Tuning a nanobody against a Myroides tetratricopeptide repeat

Our starting design is a nanobody that rests its three binding loops against a helical surface of a tetratricopeptide repeat protein from Myroides. The structures are all computed, and every effect on binding is a prediction of how favorable the interface looks, with nothing measured.

Here is the target: MDIKTQSDQNILEQKILNHNLAINHLELAIKYHFDASRYFENGDIDKAIECNAKAQDSTNKAVEYSSKIDHNHLSK

And here is the starting nanobody: QVQLVESGGGLVQPGGSLRLSCAASRSLDDGYQVGWYRQAPGKERESVASHTQFGRTYYADSVKGRFTISRDNAKNTVYLQMNSLKPEDTAVYYCTTLDIEKARYSWGQGTQVTVSS

In silico complex, binder last:
């Protein structure tokens, strides 16, 4: 086993993890934005505000995980 | 921490079908991506299929159109339907879950699938 290959394997596993976390947090953001829109339409303002905050939090987490992918580099 | 137990592996002829099951020790309703990986002897482990928290599915190109991942959250079970099996599909198949909140994978012990005439 090449030492560079084992280090590359760890980096690859972290990139895969961060992509999957970003994907699922983007899906959460979509869900919460949809819910907030429906609550606003129905006049449930308190629930709409709560869902909007969750949508923003999920969006921020997706950006955070996506940025971690760019910071890790495979050798050669 | 989720404990995962795979079943349904075995010996099958080329062109045959097999359905893998994965029983989870807890509810997968919220906060889990599920998936299947496989590893053939002498090869690296590879992702086969994944099913996101809200139901989007992703497949390796080598299995697309032949394999289908699904989950039954009422039974805490993940499935992999494998059709049109090829000798190249021979591997140990692992069930996985990704805890999205904790950013951590859990793995089963694997089930052997052998495609041979």
């Amino acid at each position: 086993m090449d030492i560079k290959t084992q280090s590359d394997q760890n980096i690859l596993e972290q990139k895969i993890l961060n992509h999957n976390l970003a994907i699922n947090h983007l899906e959460l953001a979509i869900k919460y934005h949809f819910d907030a829109s429906r609550y606003f339409e129905n006049g449930d303002i308190d629930k709409a505000i709560e869902c909007n905050a969750k949508a923003q939090d999920s969006t921020n987490k997706a950006v955070e995980y996506s940025s971690k992918i760019d910071h890790n580099h495979l050798s050669k | 921490q989720v404990q995962l137990v795979e079943s349904g592996g075995g010996l099958v002829q080329p062109g045959g079908s097999l359905r893998l099951s994965c029983a989870a020790s807890r509810s997968l309703d919220d906060g889990y991506q599920v998936g299947w990986y496989r590893q053939a002897p002498g090869k690296e482990r590879e992702s086969v299929a994944s099913h996101t928290q809200f139901g989007r599915t992703y497949y390796a190109d080598s299995v697309k159109g032949r394999f289908t991942i699904s989950r039954d959250n009422a039974k805490n079970t993940v499935y992999l339907q494998m059709n049109s099996l090829k000798p190249e599909d021979t591997a140990v198949y692992y069930c996985t879950t990704l805890d999205i909140e904790k950013a951590r994978y859990s793995w089963g012990q694997g089930t052997q699938v052998t495609v041979s005439s």

Numbering runs sequentially along each chain, with no antibody scheme. In the binder's CDR1, Gln33 hydrogen-bonds to the target's Asn20 and Asn24. In CDR2, Gln53 bonds to Asn24 through the backbone, while Thr52, Phe54 and Arg56 gather around the target's Glu27. In CDR3, Leu98, Ile100, Ala103 and Tyr105 together cover the target's Leu17, Asn20, Leu21, Asn24 and His25. Mutations are always in the binder, and each candidate is compared with the best design so far, which we call the baseline.

We begin with phenylalanine 54 to glutamine. The phenylalanine lies against the target's Glu27, Leu28 and Lys31, with a backbone hydrogen bond to Glu27. All told, the variant is predicted to bind more strongly, and it becomes the baseline. Gln54 keeps only the packing on Glu27 and Leu28, so the gain may reflect a slimmer side chain sitting more easily beside charged neighbors.

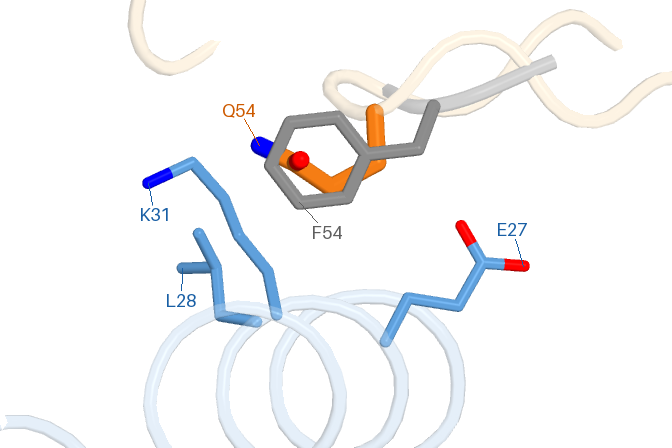
Phenylalanine 54 to glutamine beside Glu27, Leu28 and Lys31, with the old side chain gray, the new one orange and target residues blue. In every panel, a dashed line is a polar contact in that particular model; the text goes by what most predictions agree on, which may be fewer bonds.

Next we pair threonine 52 to histidine with glutamine 54 to methionine. Both original residues touch the target's Glu27, the threonine with a hydrogen bond. If these mutations go ahead, the baseline is expected to remain much the better binder. No reliable pose emerges, and we cannot divide the blame.

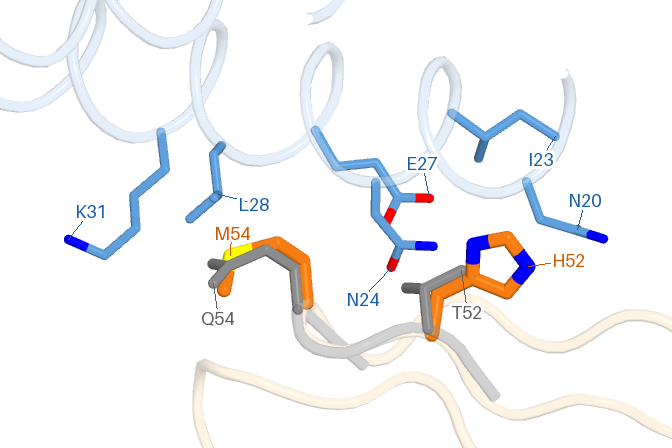
Threonine 52 to histidine and glutamine 54 to methionine, near target Asn24, Glu27 and Leu28.

Now take threonine 52 to isoleucine, tyrosine 58 to asparagine and aspartate 99 to threonine. In the baseline, Thr52 and Tyr58 both hydrogen-bond to the target's Glu27, Tyr58 also leans on Ile23, and Asp99 just grazes Leu21. Predicted engagement of the target wanes sharply. The binder's placement becomes uncertain, perhaps because Glu27 loses both hydroxyl partners at once.

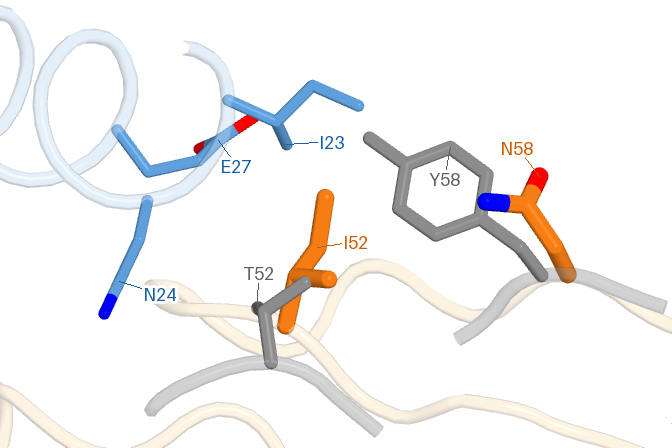
Threonine 52 to isoleucine and tyrosine 58 to asparagine, with target Ile23, Asn24 and Glu27.

Over in CDR3 we have isoleucine 100 to glutamate. The isoleucine nestles against the target's Leu21, Asn24 and His25. Computed affinity stands far below the baseline's. There is no trustworthy structure to inspect, but putting a charge against a leucine is plausibly costly.

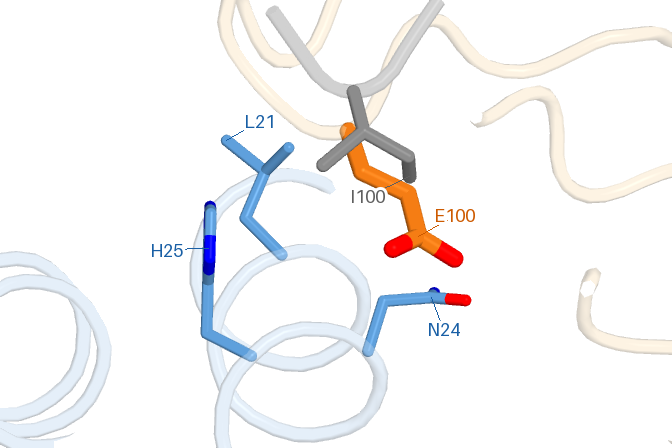
Isoleucine 100 to glutamate, laid onto the earlier pose beside target Leu21, Asn24 and His25.

The next candidate combines glutamine 53 to valine with tyrosine 58 to aspartate. Gln53 makes its backbone bond to the target's Asn24, and Tyr58 contacts Ile23 and Glu27. Carrying both, the binder is improved in predicted binding, and this is our new baseline. Val53 keeps the backbone bond and adds packing on Asn24, Asp58 makes no lasting contact, and Gln54 now reaches the target's Lys31. The valine's snug fit may help, though neither mutation is tested alone. Evidently the tyrosine can be spared here.

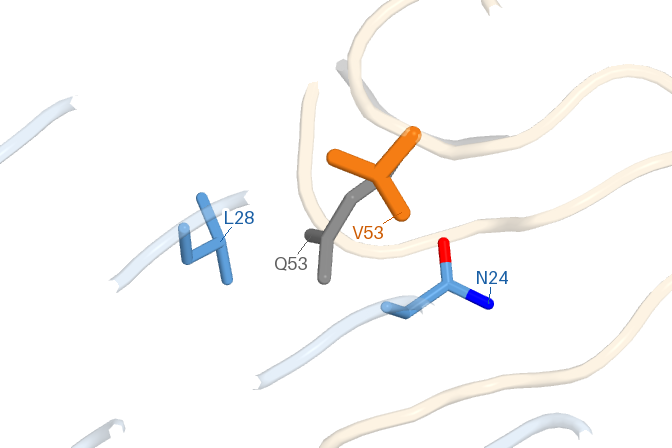
Glutamine 53 to valine, next to target Asn24 and Leu28.

Consider valine 53 to tyrosine with alanine 103 to valine. Val53 sits on the target's Asn24, and Ala103 on Leu21. On balance, the variant is modelled as binding far more weakly. Tyr53 keeps the backbone bond but shifts its packing to Leu28. Val103 adds the target's Leu17, as does Leu98, while Gln54 lets go of Lys31. The extra bulk may unsettle the fit, but the contacts alone do not explain so large a drop.

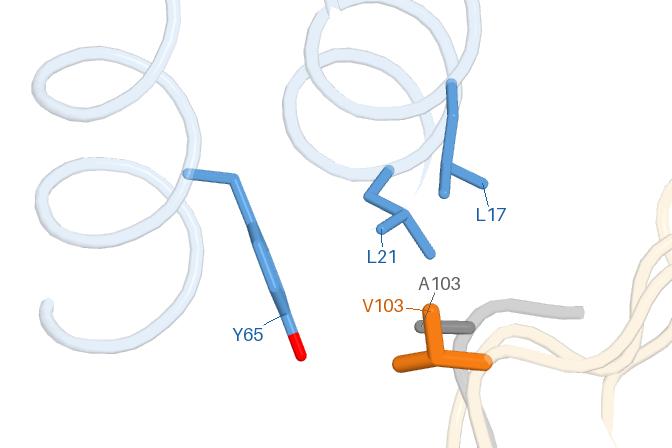
Alanine 103 to valine, among target Leu17, Leu21 and Tyr65.

Then come valine 53 to phenylalanine, arginine 56 to lysine and isoleucine 100 to valine. The originals touch, respectively, the target's Asn24, its Glu27, and the Leu21, Asn24 and His25 patch, where Ile100 also has a backbone bond to His25. With these in place, the baseline is predicted to be the better binder by far. The pose is unresolved. An aromatic ring at 53 is again a suspect, but only one of three.

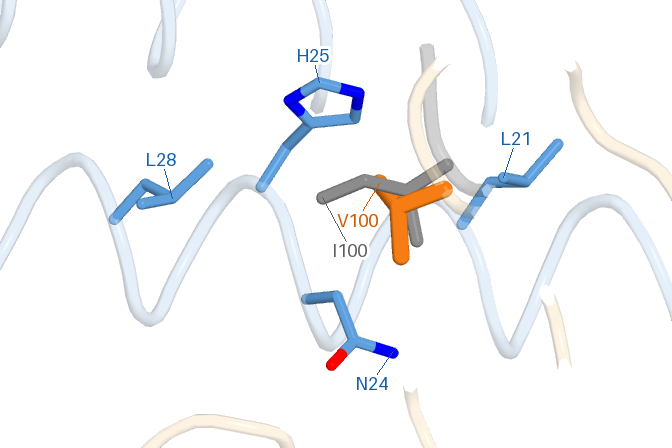
Isoleucine 100 to valine, facing target Leu21, Asn24, His25 and Leu28.

Now leucine 98 to proline, on its own. The leucine rests on the target's Asn20 and Leu21. Modelled engagement falls away steeply, and no dependable pose remains. Proline shortens the hydrophobic reach and constrains the backbone, and either could disturb CDR3.

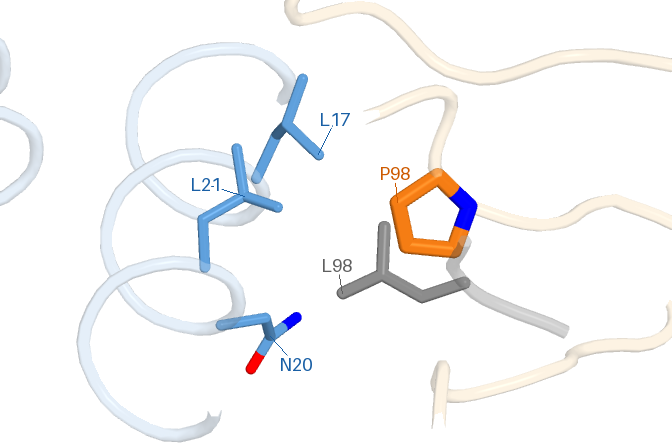
Leucine 98 to proline, beside target Leu17, Asn20 and Leu21.

Another candidate touches every loop, with glutamine 33 to tyrosine, threonine 52 to proline and leucine 98 to tyrosine. Gln33 bonds to the target's Asn20 and Asn24, Thr52 bonds to Glu27, and Leu98 covers Asn20 and Leu21. Predicted affinity lands far beneath the baseline's. With no convincing pose, we can only guess that the new rings crowd Asn20 or that the proline distorts CDR2.

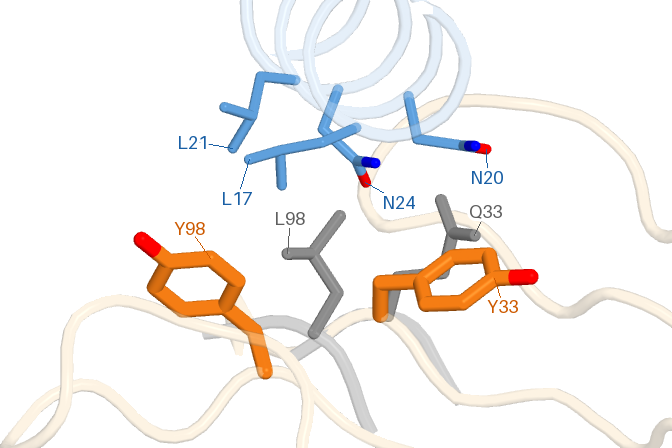
Leucine 98 to tyrosine and glutamine 33 to tyrosine, laid onto the earlier pose near target Asn20, Leu21 and Asn24.

We turn to threonine 52 to alanine with leucine 98 to glutamine, replacing residues that meet the target at Glu27 and at Asn20 and Leu21, respectively. So altered, the binder is severely impaired in predicted binding. It finds no settled position. One mutation removes a hydroxyl and the other makes a greasy contact polar, and either might be responsible.

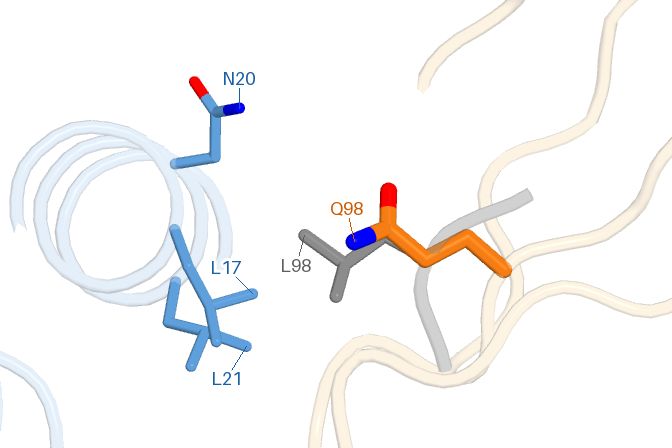
Leucine 98 to glutamine, with target Leu17, Asn20 and Leu21.

Here is threonine 52 to isoleucine by itself, at the residue that packs against and hydrogen-bonds to the target's Glu27. All told, this variant is expected to bind much more weakly. Ile52 spreads over the target's Ile23, Asn24 and Glu27. Elsewhere, Val53 gains Leu28, Leu98 gains Leu17, and Glu101 forms a salt bridge to the target's Lys61. But Gln33 loses its bond to Asn20, and Arg56 leaves Glu27. A stiff, branched group with no hydroxyl may be nudging these neighbors out of place.

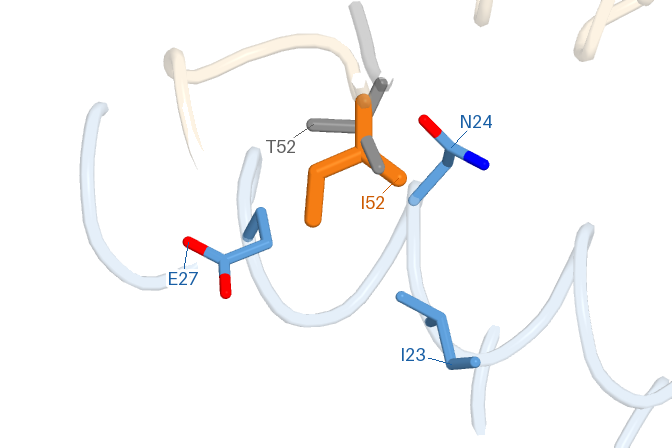
Threonine 52 to isoleucine, against target Ile23, Asn24 and Glu27.

Back in CDR3, we try isoleucine 100 to arginine, at the contact with the target's Leu21, Asn24 and His25. Should it go ahead, the baseline is predicted to stay far in front. No credible pose is found. Both charges have now fared badly here, which suggests that this patch prefers a nonpolar partner.

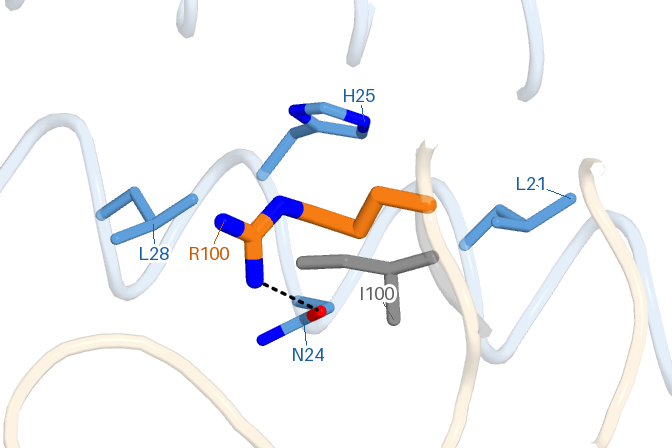
Isoleucine 100 to arginine, near target Leu21, Asn24, His25 and Leu28.

Next are arginine 56 to threonine and leucine 98 to glycine. The arginine lies along the target's Glu27, and the leucine on Asn20 and Leu21. Computed engagement weakens drastically, leaving the pose in doubt. Glycine strips away the leucine's packing, a plausible cause, although the threonine may contribute.

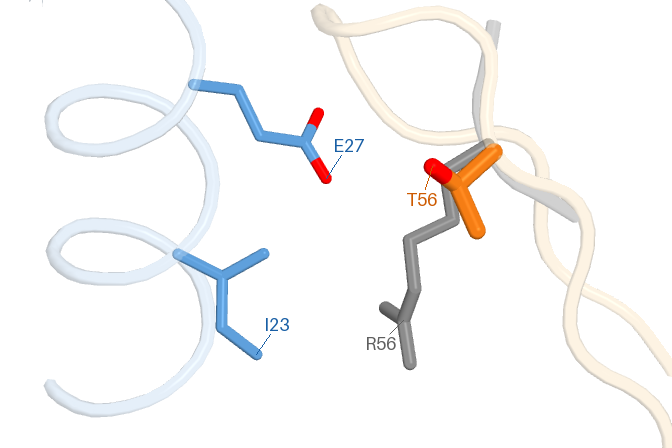
Arginine 56 to threonine, laid onto the earlier pose beside target Ile23 and Glu27.

Now we combine threonine 52 to tryptophan, glutamine 54 to threonine and leucine 98 to isoleucine. Thr52 bonds to the target's Glu27, Gln54 spans Glu27, Leu28 and Lys31, and Leu98 meets Asn20 and Leu21. Affinity is predicted to sit far below the baseline's. Trp52 stretches across Asn20, Ile23, Asn24 and Glu27, and Ile98 keeps the leucine's contacts. Thr54 bonds to Glu27 but gives up Leu28 and Lys31, while Arg56 comes off Glu27. The tryptophan may be crowding CDR2, though it is not tested alone.

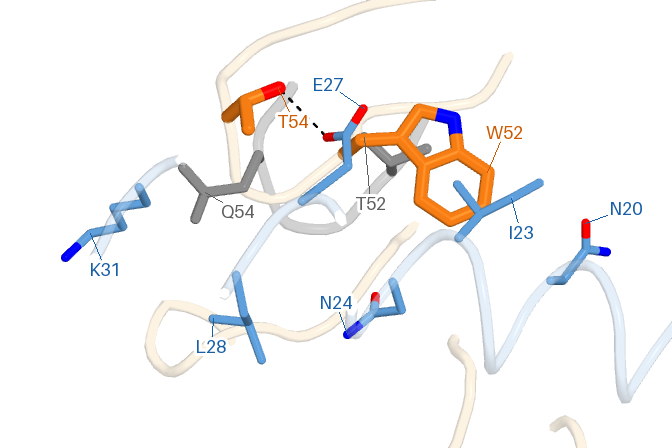
Threonine 52 to tryptophan and glutamine 54 to threonine, with target Ile23, Asn24, Glu27 and Leu28.

Take aspartate 30 to glycine, glutamine 54 to valine and arginine 56 to asparagine. Asp30, in CDR1, has no persistent contact, Gln54 touches the target's Glu27, Leu28 and Lys31, and Arg56 rests on Glu27. With all three, the binder is improved in modelled binding and takes over as the baseline. Gly30 still makes no steady contact, Val54 lies on Glu27 and Leu28, and Asn56 both packs on Glu27 and hydrogen-bonds to it. A short donor for the carboxylate and a compact partner for the leucine make chemical sense, but the credit belongs to the set.

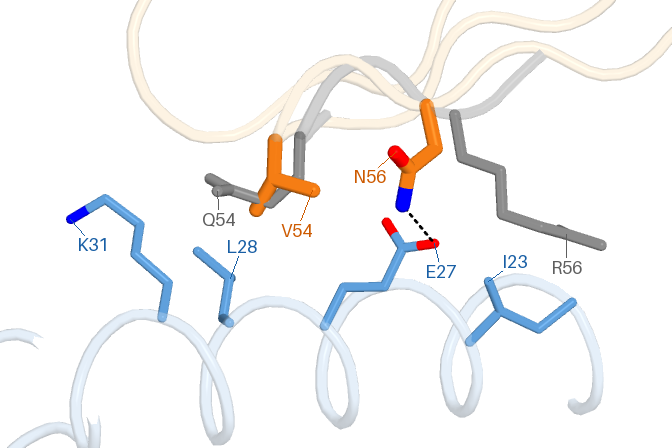
Glutamine 54 to valine and arginine 56 to asparagine, around target Ile23, Glu27, Leu28 and Lys31.

We move to glutamate 101 to proline. In this baseline, the glutamate forms a salt bridge with the target's Lys61. Overall, the variant is predicted to bind more weakly. Pro101 has no stable contact, and neighboring Ile100 slips off the target's Leu21. The lost charge pairing and a reshaped loop probably both matter.

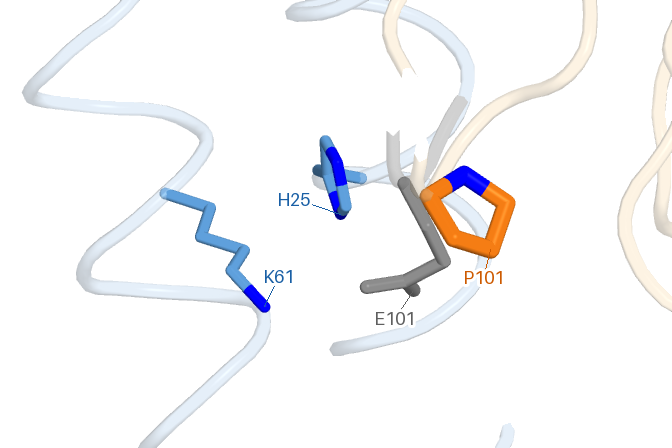
Glutamate 101 to proline, with target His25 and Lys61.

Then there is threonine 52 to methionine. Thr52 now packs on the target's Asn24 and Glu27, still bonding to the latter. If this goes ahead, the baseline is expected to be roughly matched, so we keep the threonine. Met52 loses the hydrogen bond and adds Ile23. Meanwhile, Val53 and Val54 gain backbone bonds to Glu27, and Val54 reaches the target's Lys31. A flexible side chain may let the loop resettle and make up for the missing hydroxyl.

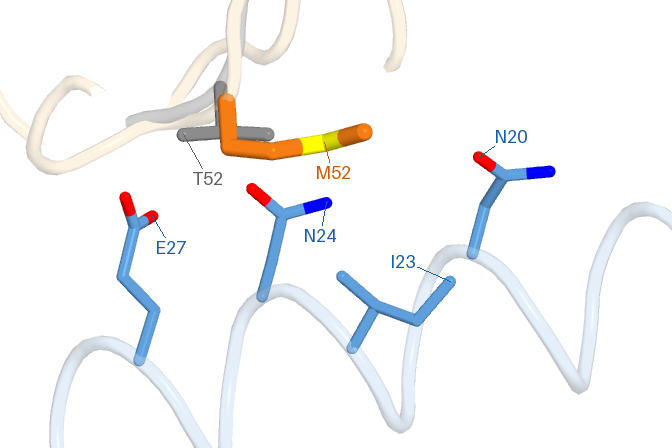
Threonine 52 to methionine, beside target Asn20, Ile23, Asn24 and Glu27.

We also revisit threonine 52 to isoleucine on this baseline, replacing the same contacts with the target's Asn24 and Glu27. Predicted engagement drops sharply. Ile52 touches the same target residues as methionine does, but the compensating backbone bonds do not appear, and Asn56 loses its packing on Glu27. Shape, more than greasiness, seems to separate the two.

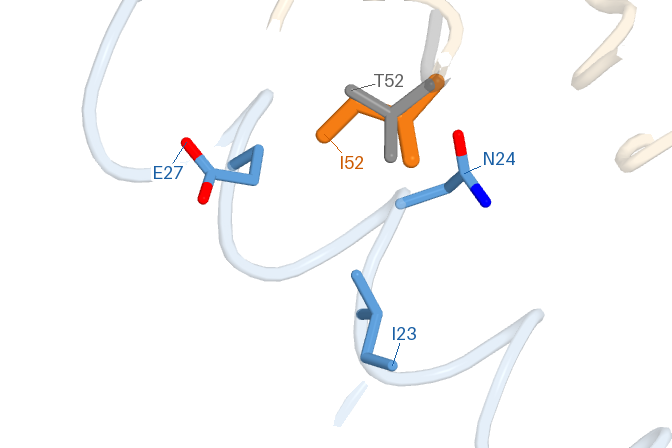
Threonine 52 to isoleucine on the newer baseline, with target Ile23, Asn24 and Glu27.

The best design overall therefore differs from the start by Gly30, Val53, Val54, Asn56 and Asp58. It is predicted to bind far better than the starting nanobody, although confidence in its modelled interface is only moderate.

Its sequence is: QVQLVESGGGLVQPGGSLRLSCAASRSLDGGYQVGWYRQAPGKERESVASHTVVGNTDYADSVKGRFTISRDNAKNTVYLQMNSLKPEDTAVYYCTTLDIEKARYSWGQGTQVTVSS

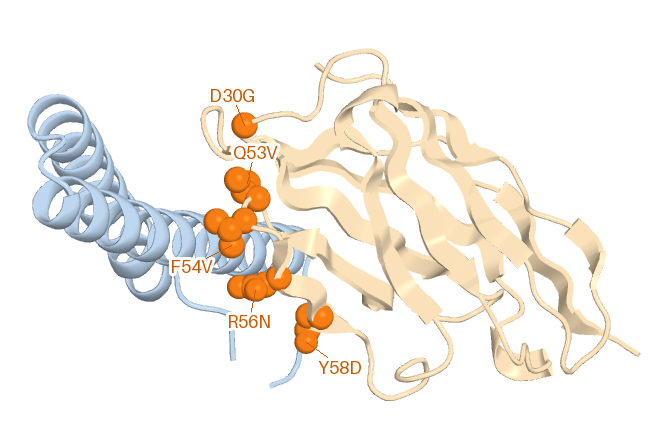
The final complex, with the target pale blue, the binder pale orange and the side chains that differ from the start as orange spheres.

So what does this target want? Around its Glu27, the predictions favor small hydrogen-bond donors, the binder's Thr52 and Asn56, with compact valines at 53 and 54 covering Asn24 and Leu28. Methionine is tolerated at 52, whereas isoleucine is not. Along the target's Leu17, Leu21 and His25, they favor keeping the nonpolar Leu98, Ile100 and Ala103, along with Tyr105. Gln33 supplies hydrogen bonds to the target's Asn20 and Asn24, and Glu101 a negative charge for Lys61.

The predictions argue against charge at 100 and proline at 98 or 101. They also discourage aromatic rings at 52 or 53 and other replacements for Leu98, though that evidence comes only from combined mutations. Throughout, they favor side chains that fit without displacing their neighbors over those that merely touch more of the target.